The target is a phosphoribosyltransferase domain-containing protein from a Gammaproteobacteria bacterium.

Target sequence: MKFNQGIDIANHLGRMLGELFLKNKAGLPDCIIPVPLHRRRLIARGYNQSVEIARPVSRQLGIKLDTYSCKRIRATTAQADLPAKKRRQNVRNAFSVSKTLDYKHILLIDDVITTGSTVNELARMLGLAGVRQVDVLAVARAG

Starting minibinder sequence: MKTIAEIGLELLKALAKKKDPKLVFPTPAMRTFEDDGRQRFIVEYDGEKITVDQDANGEIDIEIN

Structure prediction before any mutation:
Amino acid sequence: MKFNQGIDIANHLGRMLGELFLKNKAGLPDCIIPVPLHRRRLIARGYNQSVEIARPVSRQLGIKLDTYSCKRIRATTAQADLPAKKRRQNVRNAFSVSKTLDYKHILLIDDVITTGSTVNELARMLGLAGVRQVDVLAVARAG
Amino acid sequence: MKTIAEIGLELLKALAKKKDPKLVFPTPAMRTFEDDGRQRFIVEYDGEKITVDQDANGEIDIEIN
């Protein structure tokens, strides 16, 4: 039951992230957007864990979940096979943001924080679309 | 040039090693991006909070409580 175990873990993580957000928020977001397509995570799990983490966050905060305003629009090669410079270029322009998006404050849910290339690119594109503040919740690892 | 996320993750790693180097927990973290270029990174681990702020000029402030 690895799939069900992943959902139970996602529910626990979502509660932890929601609690951190409530302690530290500067205002309420207009919506919650799970980061679409984290290539390595999707391959390993067979589902987008950011969506499953975002569901309990949405319930806890009472803020609507938006799974459609941000999309991955470009197939990318496996990033493990690319030099570091090419990995940054590989995420550039990988997303589209709906032209009708009218949020000013967005909470993104990602599963794991790394150097943040993907999140930085999505936050940049949301800023270009008129979003004034982007918050991100994700899990960090100590080791 | 390190980002505030890289700085925060390095500080988290150092803190975790001091407390229990064998223990690996999922640790909730938060980032904020503002349209004027200000950014924030927050992580809490074992009752301690690391906050890394970057102002609009790129200057970094670190707080560990």
């Amino acid at each position: 039951m690895k799939f069900n175990q992943g959902i139970d873990i996602a529910n626990h993580l979502g509660r932890m992230l929601g609690e951190l957000f409530l302690k530290n928020k500067a205002g309420l977001p207009d919506c919650i957007i799970p980061v679409p397509l984290h290539r390595r995570r999707l391959i390993a799990r067979g589902y987008n864990q950011s969506v499953e983490i975002a569901r309990p966050v949405s319930r806890q905060l009472g803020i609507k979940l938006d799974t459609y305003s941000c999309k991955r629009i470009r197939a990318t090669t496996a990033q493990a096979d690319l030099p570091a410079k090419k990995r940054r270029q590989n995420v550039r322009n990988a997303f589209s943001v709906s032209k009708t998006l009218d949020y000013k404050h967005i909470l993104l849910i990602d599963d794991v924080i790394t150097t943040g290339s993907t999140v930085n690119e999505l936050a940049r594109m949301l800023g270009l679309a008129g979003v004034r503040q982007v918050d991100v919740l994700a899990v960090a690892r100590a080791g | 040039m390190k980002t505030i996320a890289e700085i925060g993750l390095e500080l988290l790693k150092a803190l975790a090693k001091k407390k229990d180097p064998k223990l690996v927990f999922p640790t909730p973290a938060m980032r904020t991006f503002e349209d004027d270029g200000r950014q924030r990174f927050i992580v809490e681990y074992d009752g301690e909070k690391i906050t890394v702020d970057q102002d609009a000029n790129g200057e970094i402030d670190i707080e560990i409580n």

Every structure and binding effect described here is predicted by computation, not measured.

The first mutant carries A5K, A16V and R31H. On the binder's helix, Ala5 has no steady contact and Ala16 touches target Ala142. On its first strand, Arg31 meets target Ile113, Asn120 and Val136. Which way does predicted affinity shift?

Upward, and this mutant becomes the parent sequence. Lys5 lies against target Ile113 and Thr115 and hydrogen-bonds to the Thr114 backbone. Val16 loses steady contact, while His31 keeps only the backbone pairing with target Val136. The long lysine may anchor the helix, though the substitutions share the credit.

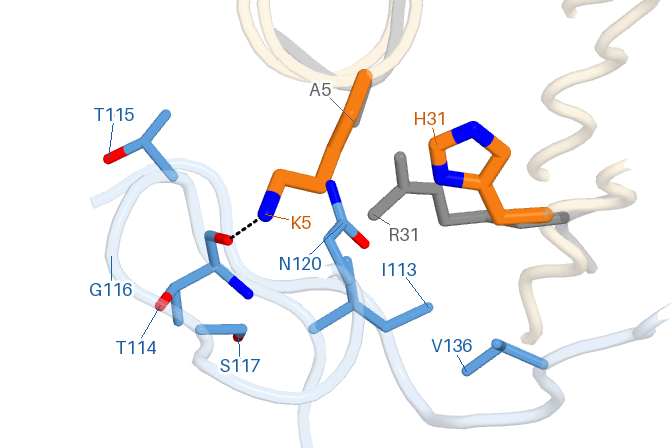
R31H and A5K near target Ile113, Thr114, Thr115 and Val136, with old side chains gray, new ones orange and target residues blue. Dashes in these pictures mark polar contacts in a single prediction; the text follows the consensus of the predictions, so the two can differ.

K5S, A29G and H31F alter that lysine and the strand residues paired with target Ala138 and Val136. How is this mutant expected to compare with the parent sequence?

It is predicted to bind far more weakly. Phe31 adds contacts with target Ile113 and Val119, but Ser5 holds only a hydrogen bond to the Thr115 backbone. Gly29 stays paired, although glycine's flexibility may loosen the strand.

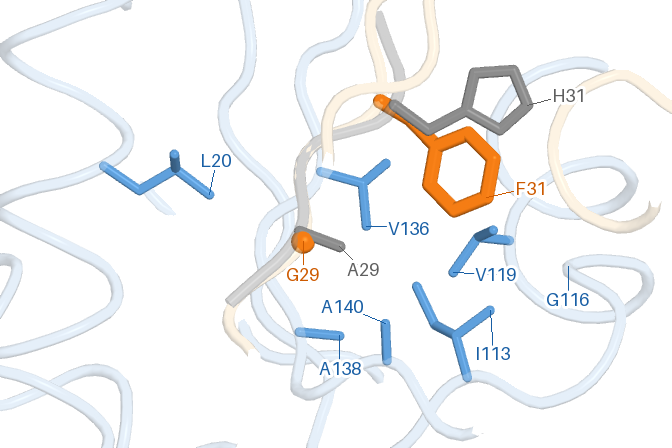
A29G and H31F with target Ile113, Val119, Val136 and Ala138.

K13I, F41N and K49H replace residues on the helix, second strand and third strand that contact target Ala142, Ile113 and Asn24, respectively. Is stronger binding predicted?

No, it appears far weaker, and no reliable bound structure emerges. Swapping an aromatic ring for polar asparagine could disturb hydrophobic packing, but there are no contacts to test that idea.

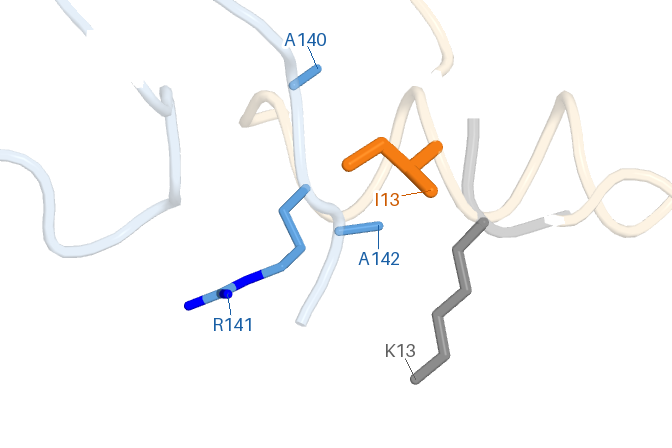
K13I, overlaid on the parent's pose, beside target Ala140, Arg141 and Ala142.

Next come K5P, F33L and D35Y. Lys5 grips target residues 113–115, strand residue Phe33 rests on target Asn120 and Ala123, and loop residue Asp35 forms a salt bridge with target Arg132. Are these substitutions likely to hurt the interaction?

Yes, predicted binding falls. Pro5 loses the hydrogen bond, Leu33 retains only its backbone pairing with target Val134, and Tyr35 hydrogen-bonds to Arg132 without the charge attraction. Any of these losses could contribute.

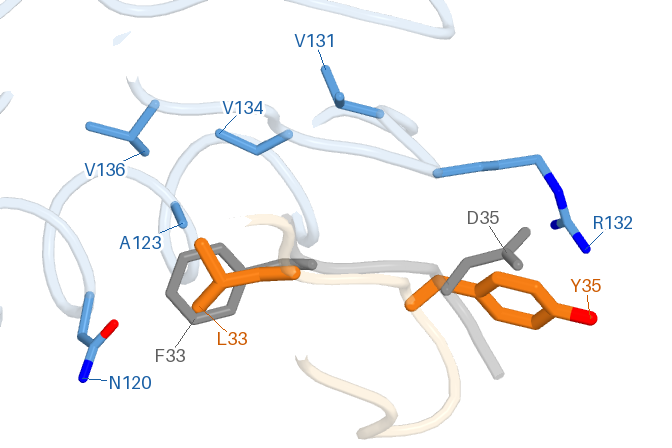
F33L and D35Y with target Asn120, Ala123, Arg132 and Val134.

K5A, P26L and M30Q change the helix lysine, a loop proline touching target Met16, and a strand methionine lying against target Phe21, Asn24 and Leu137. What happens to computed affinity?

It drops sharply. Ala5 only grazes the target, Leu26 moves to target Val139 and Arg141, and Gln30 keeps just Leu137. A polar amide probably suits this largely hydrophobic patch less well than methionine.

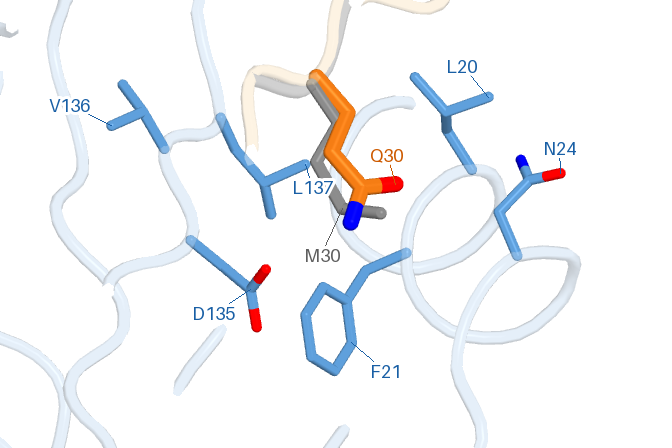
M30Q with target Phe21, Asn24 and Leu137.

Consider L9W, T27M and H31M. Helix residue Leu9 touches target Thr114 and Thr115, loop residue Thr27 binds the target Ala140 backbone through both backbone and side chain, and His31 pairs with target Val136. Would skipping this mutant mean missing a better binder?

No, predicted binding declines steeply. Trp9 lies on target residues 140–142 instead, and both methionines keep only backbone bonds. The bulky ring may displace the helix, since Lys5 also loses target Thr115.

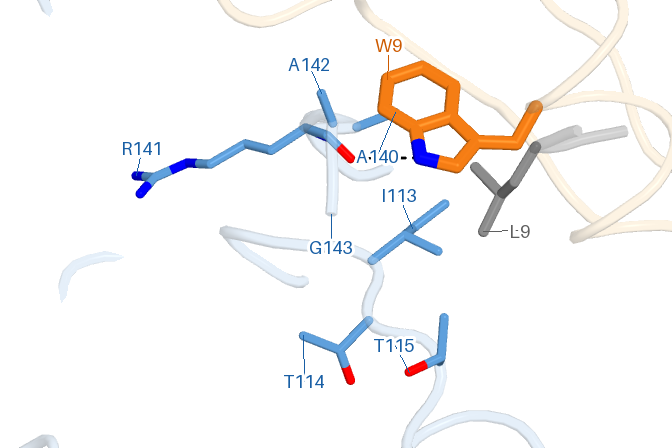
L9W with target Thr114, Thr115 and residues 140–142.

P26Q, M30F and K49T affect the proline on target Met16, the methionine on target Phe21, Asn24 and Leu137, and the lysine hydrogen-bonded to Asn24. In which direction does predicted affinity move?

Far downward. Phe30 keeps methionine's partners and adds target Leu20 and Asp135, but Gln26 shifts to target Val139 and Arg141, and Thr49 loses steady contact. The losses at binder positions 26 and 49 may outweigh the extra packing, or the rigid ring may fit poorly.

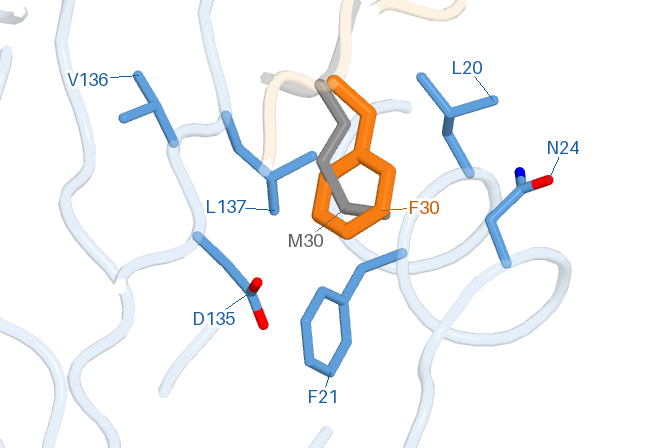
M30F with target Leu20, Phe21, Asn24, Asp135 and Leu137.

H31G, D35E and E44F alter the residue paired with target Val136, the salt bridge to target Arg132, and a second-strand glutamate that touches target Leu20 and attracts Lys23. How should this mutant bind relative to the parent sequence?

Much more weakly, by prediction, with no dependable placement on the target. Glycine may destabilize the strand and phenylalanine cannot form a salt bridge, but the cause remains uncertain.

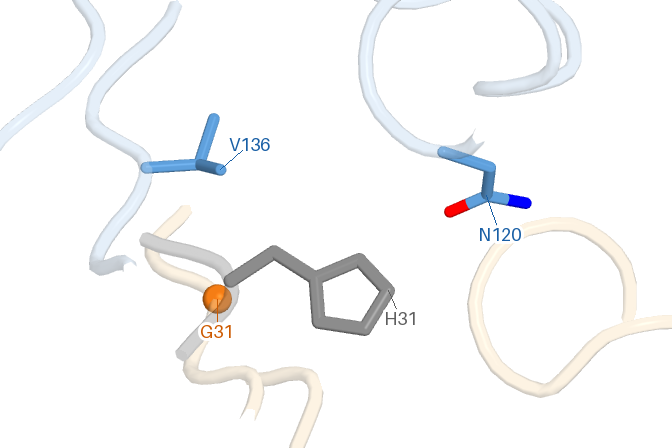
H31G with target Asn120 and Val136.

K5S, P28L and H31F change the lysine on target residues 113–115, a strand proline against target Met16 and Leu20, and the histidine opposite target Val136. Does the prediction show tighter binding?

No, it shows much weaker binding. Leu28 trades target Leu20 for Leu17, Ser5 again loses lysine's packing, and Phe31 again reaches target Ile113 and Val119. Both mutants combining K5S and H31F fare badly, which casts suspicion on the pair without separating them.

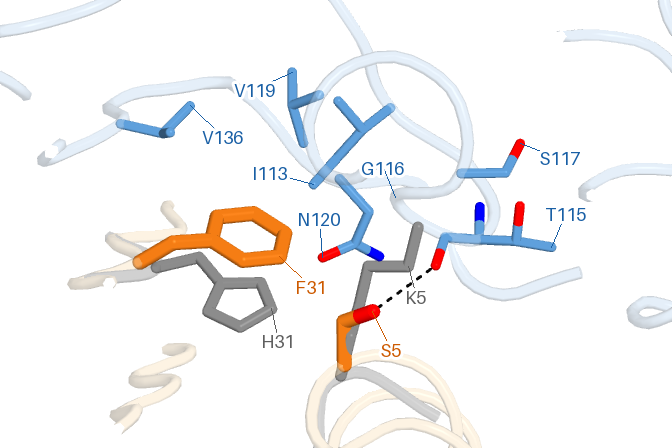
H31F and K5S with target Ile113, Thr115, Val119 and Val136.

P26Q, T27S and P28L rewrite the entry to the binder's first strand, which contacts target Met16, Leu20 and Ala140. Is the interaction likely to suffer?

Yes, severely, according to the prediction. Gln26 has no lasting contact, Ser27 keeps only the backbone pairing, and Leu28 again swaps target Leu20 for Leu17. The prolines probably hold this segment in a shape that fits the target.

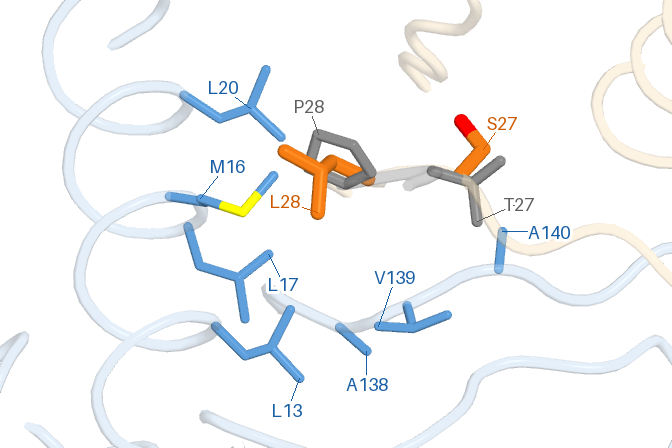
P28L and T27S with target Met16, Leu17, Leu20 and Ala140.

K5T, E34D and I42Q replace the lysine on target residues 113–115, a first-strand glutamate against target Gln133, and a second-strand isoleucine against target Asn24. What do they do to predicted affinity?

They lower it greatly. Thr5 still touches the target loop but loses the hydrogen bond to Thr114, Asp34 hardly reaches the target, and Gln42 hydrogen-bonds to target Asn24. Shorter side chains at binder positions 5 and 34 may cost more than that new bond returns.

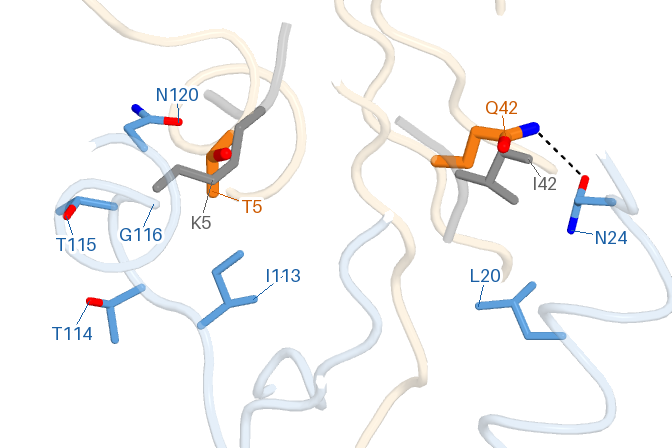
K5T and I42Q with target Asn24, Ile113, Thr114 and Thr115.

Take K5M, L9Y and E34R, where Lys5 and Leu9 share target residues 113–115 and Glu34 touches target Gln133. Would passing over this mutant forfeit a better binder?

No, predicted binding declines. Arg34 gains a hydrogen bond to target Gln133, but Met5 loses the one to Thr114, and Tyr9 moves to target Ile113 and Ala140. Methionine offers length without an amino group, which may matter here.

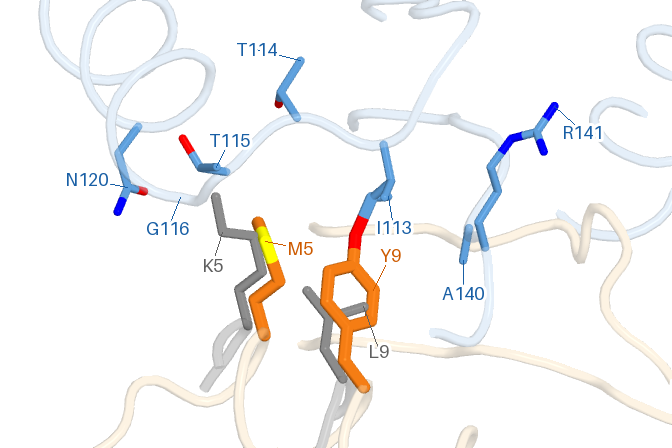
K5M and L9Y with target Ile113, Thr114, Thr115 and Ala140.

K13D, T27S and E34R change residues that contact target Ala142, Ala140 and Gln133, respectively. Which way is affinity expected to go?

Predicted affinity rises, and this mutant becomes the parent sequence. Asp13 hydrogen-bonds to the backbone of target Gly143, perhaps securing the helix at the end of the target chain. Ser27 keeps the backbone pairing and Arg34 lies against Gln133. Both appeared in weaker mutants, so their companions seem to matter, and no substitution can claim the gain alone.

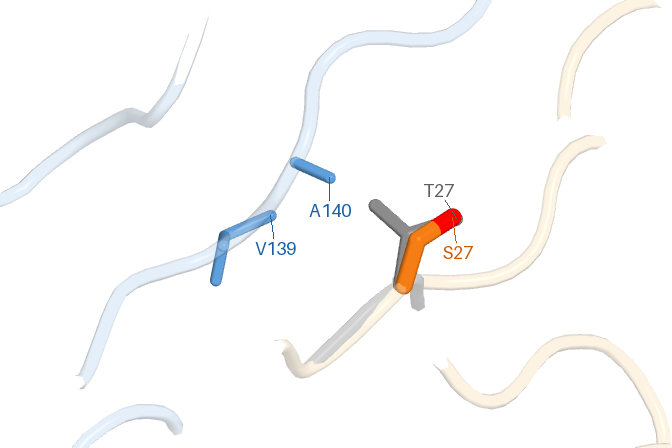
T27S with target Val139 and Ala140.

K5T, L12K and F33M replace the lysine on target residues 113–115, a helix leucine on target Ala142, and the ring on target Asn120 and Ala123. How does modelled binding compare with the new parent sequence?

It is far weaker. Thr5 and Lys12 have no steady contacts, and binder Leu9 leaves target Thr114 and Thr115, suggesting a loosened helix. Met33 touches target Ala123 and Val134 but, like leucine earlier, misses Asn120.

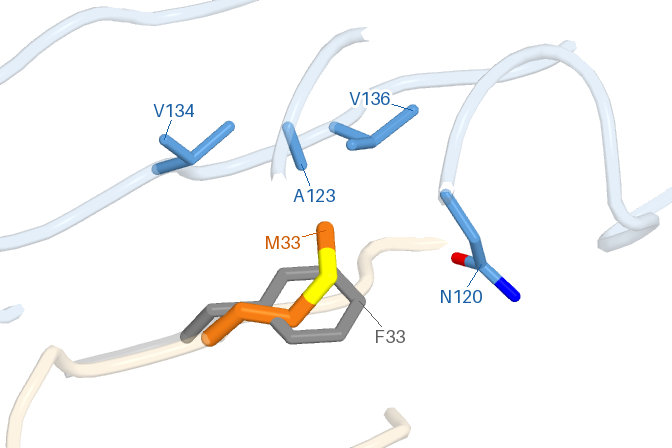
F33M with target Asn120, Ala123 and Val134.

K5H, A29L and T32L alter the same lysine, the alanine paired with target Ala138, and a strand threonine that touches target Gln133 and hydrogen-bonds to Asp135. Is this mutant predicted to bind more strongly?

No, it appears much weaker. Leu29 stays paired, but Leu32 puts a nonpolar group against target Asp135. Binder His5, Leu9 and Leu12 lack the parent's contacts, so the helix may again be slipping.

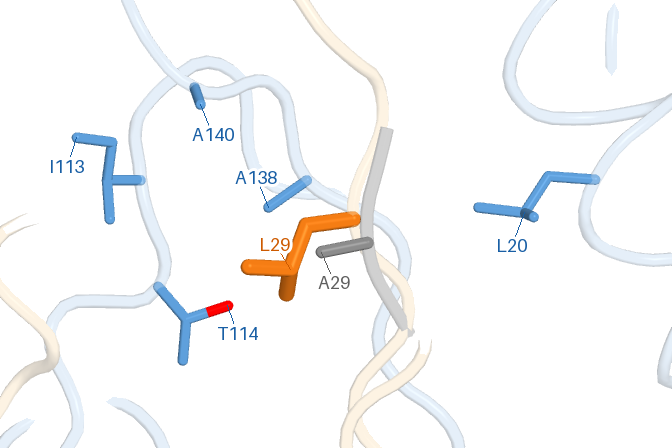
A29L with target Ile113, Ala138 and Ala140.

D13N, A29I and E44F change the aspartate bonded to target Gly143, the alanine opposite target Ala138, and the glutamate by target Leu20 and Lys23. Are they likely to harm binding?

Yes, the predicted loss is large. Asn13 keeps the hydrogen bond but lacks the charge, and Phe44 touches target Leu20 and Asn24 with no salt bridge. Ile29 reaches target Ile113 as binder Phe41 loses it, which suggests crowding.

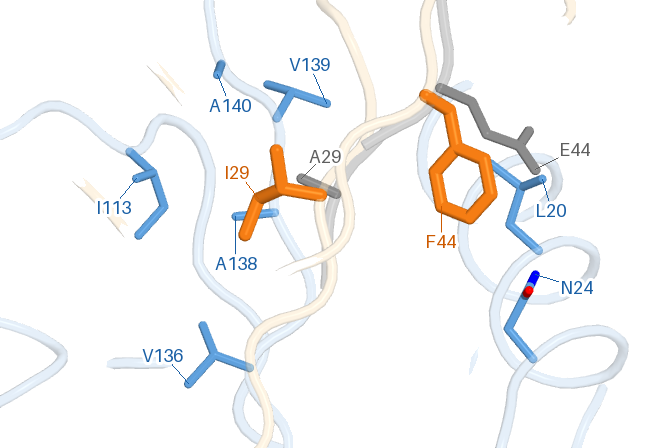
A29I and E44F with target Leu20, Asn24, Ile113 and Ala138.

The best design carries A5K, K13D, A16V, T27S, R31H and E34R. It has a confidently modelled interface and is predicted to bind far better than the start.

Final sequence: MKTIKEIGLELLDALVKKKDPKLVFPSPAMHTFRDDGRQRFIVEYDGEKITVDQDANGEIDIEIN

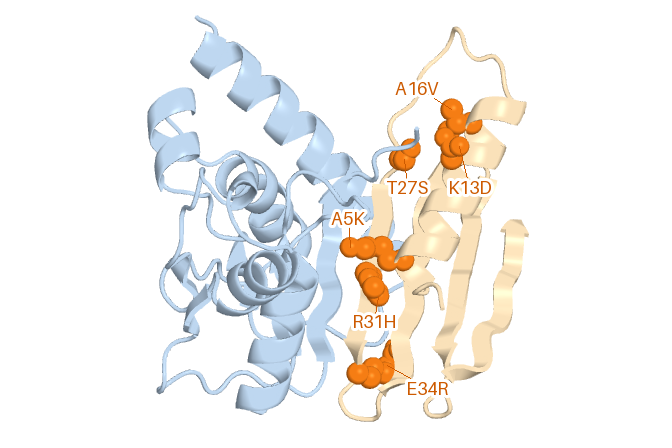
The final complex, with the target pale blue, the binder pale orange and side chains that differ from the start as orange spheres.

The predictions favor a binder whose residues 27, 29, 31, 33 and 35 pair through their backbones with target Ala140, Ala138, Val136, Val134 and Arg132. Along this stretch, they favor prolines at 26 and 28, small alanine at 29, flexible hydrophobic methionine at 30, polar threonine at 32 and aromatic phenylalanine at 33. Binder Asp35 and Glu44 supply negative charges near target Arg132 and Lys23, while Phe41 covers target Ile113 and Lys49 bonds to target Asn24.

On the binder's helix, they favor a long hydrogen-bond donor at 5, as every mutant replacing Lys5 fares worse. Leucines at 9 and 12 provide packing, and aspartate at 13 reaches the target's last residue.

Substitutions always come in groups, so these preferences are inferences. With that caution, the predictions argue against glycine in the pairing strand, aromatic rings at binder positions 9, 31 and 44, larger residues at 29, and added packing at the expense of an established hydrogen bond or salt bridge.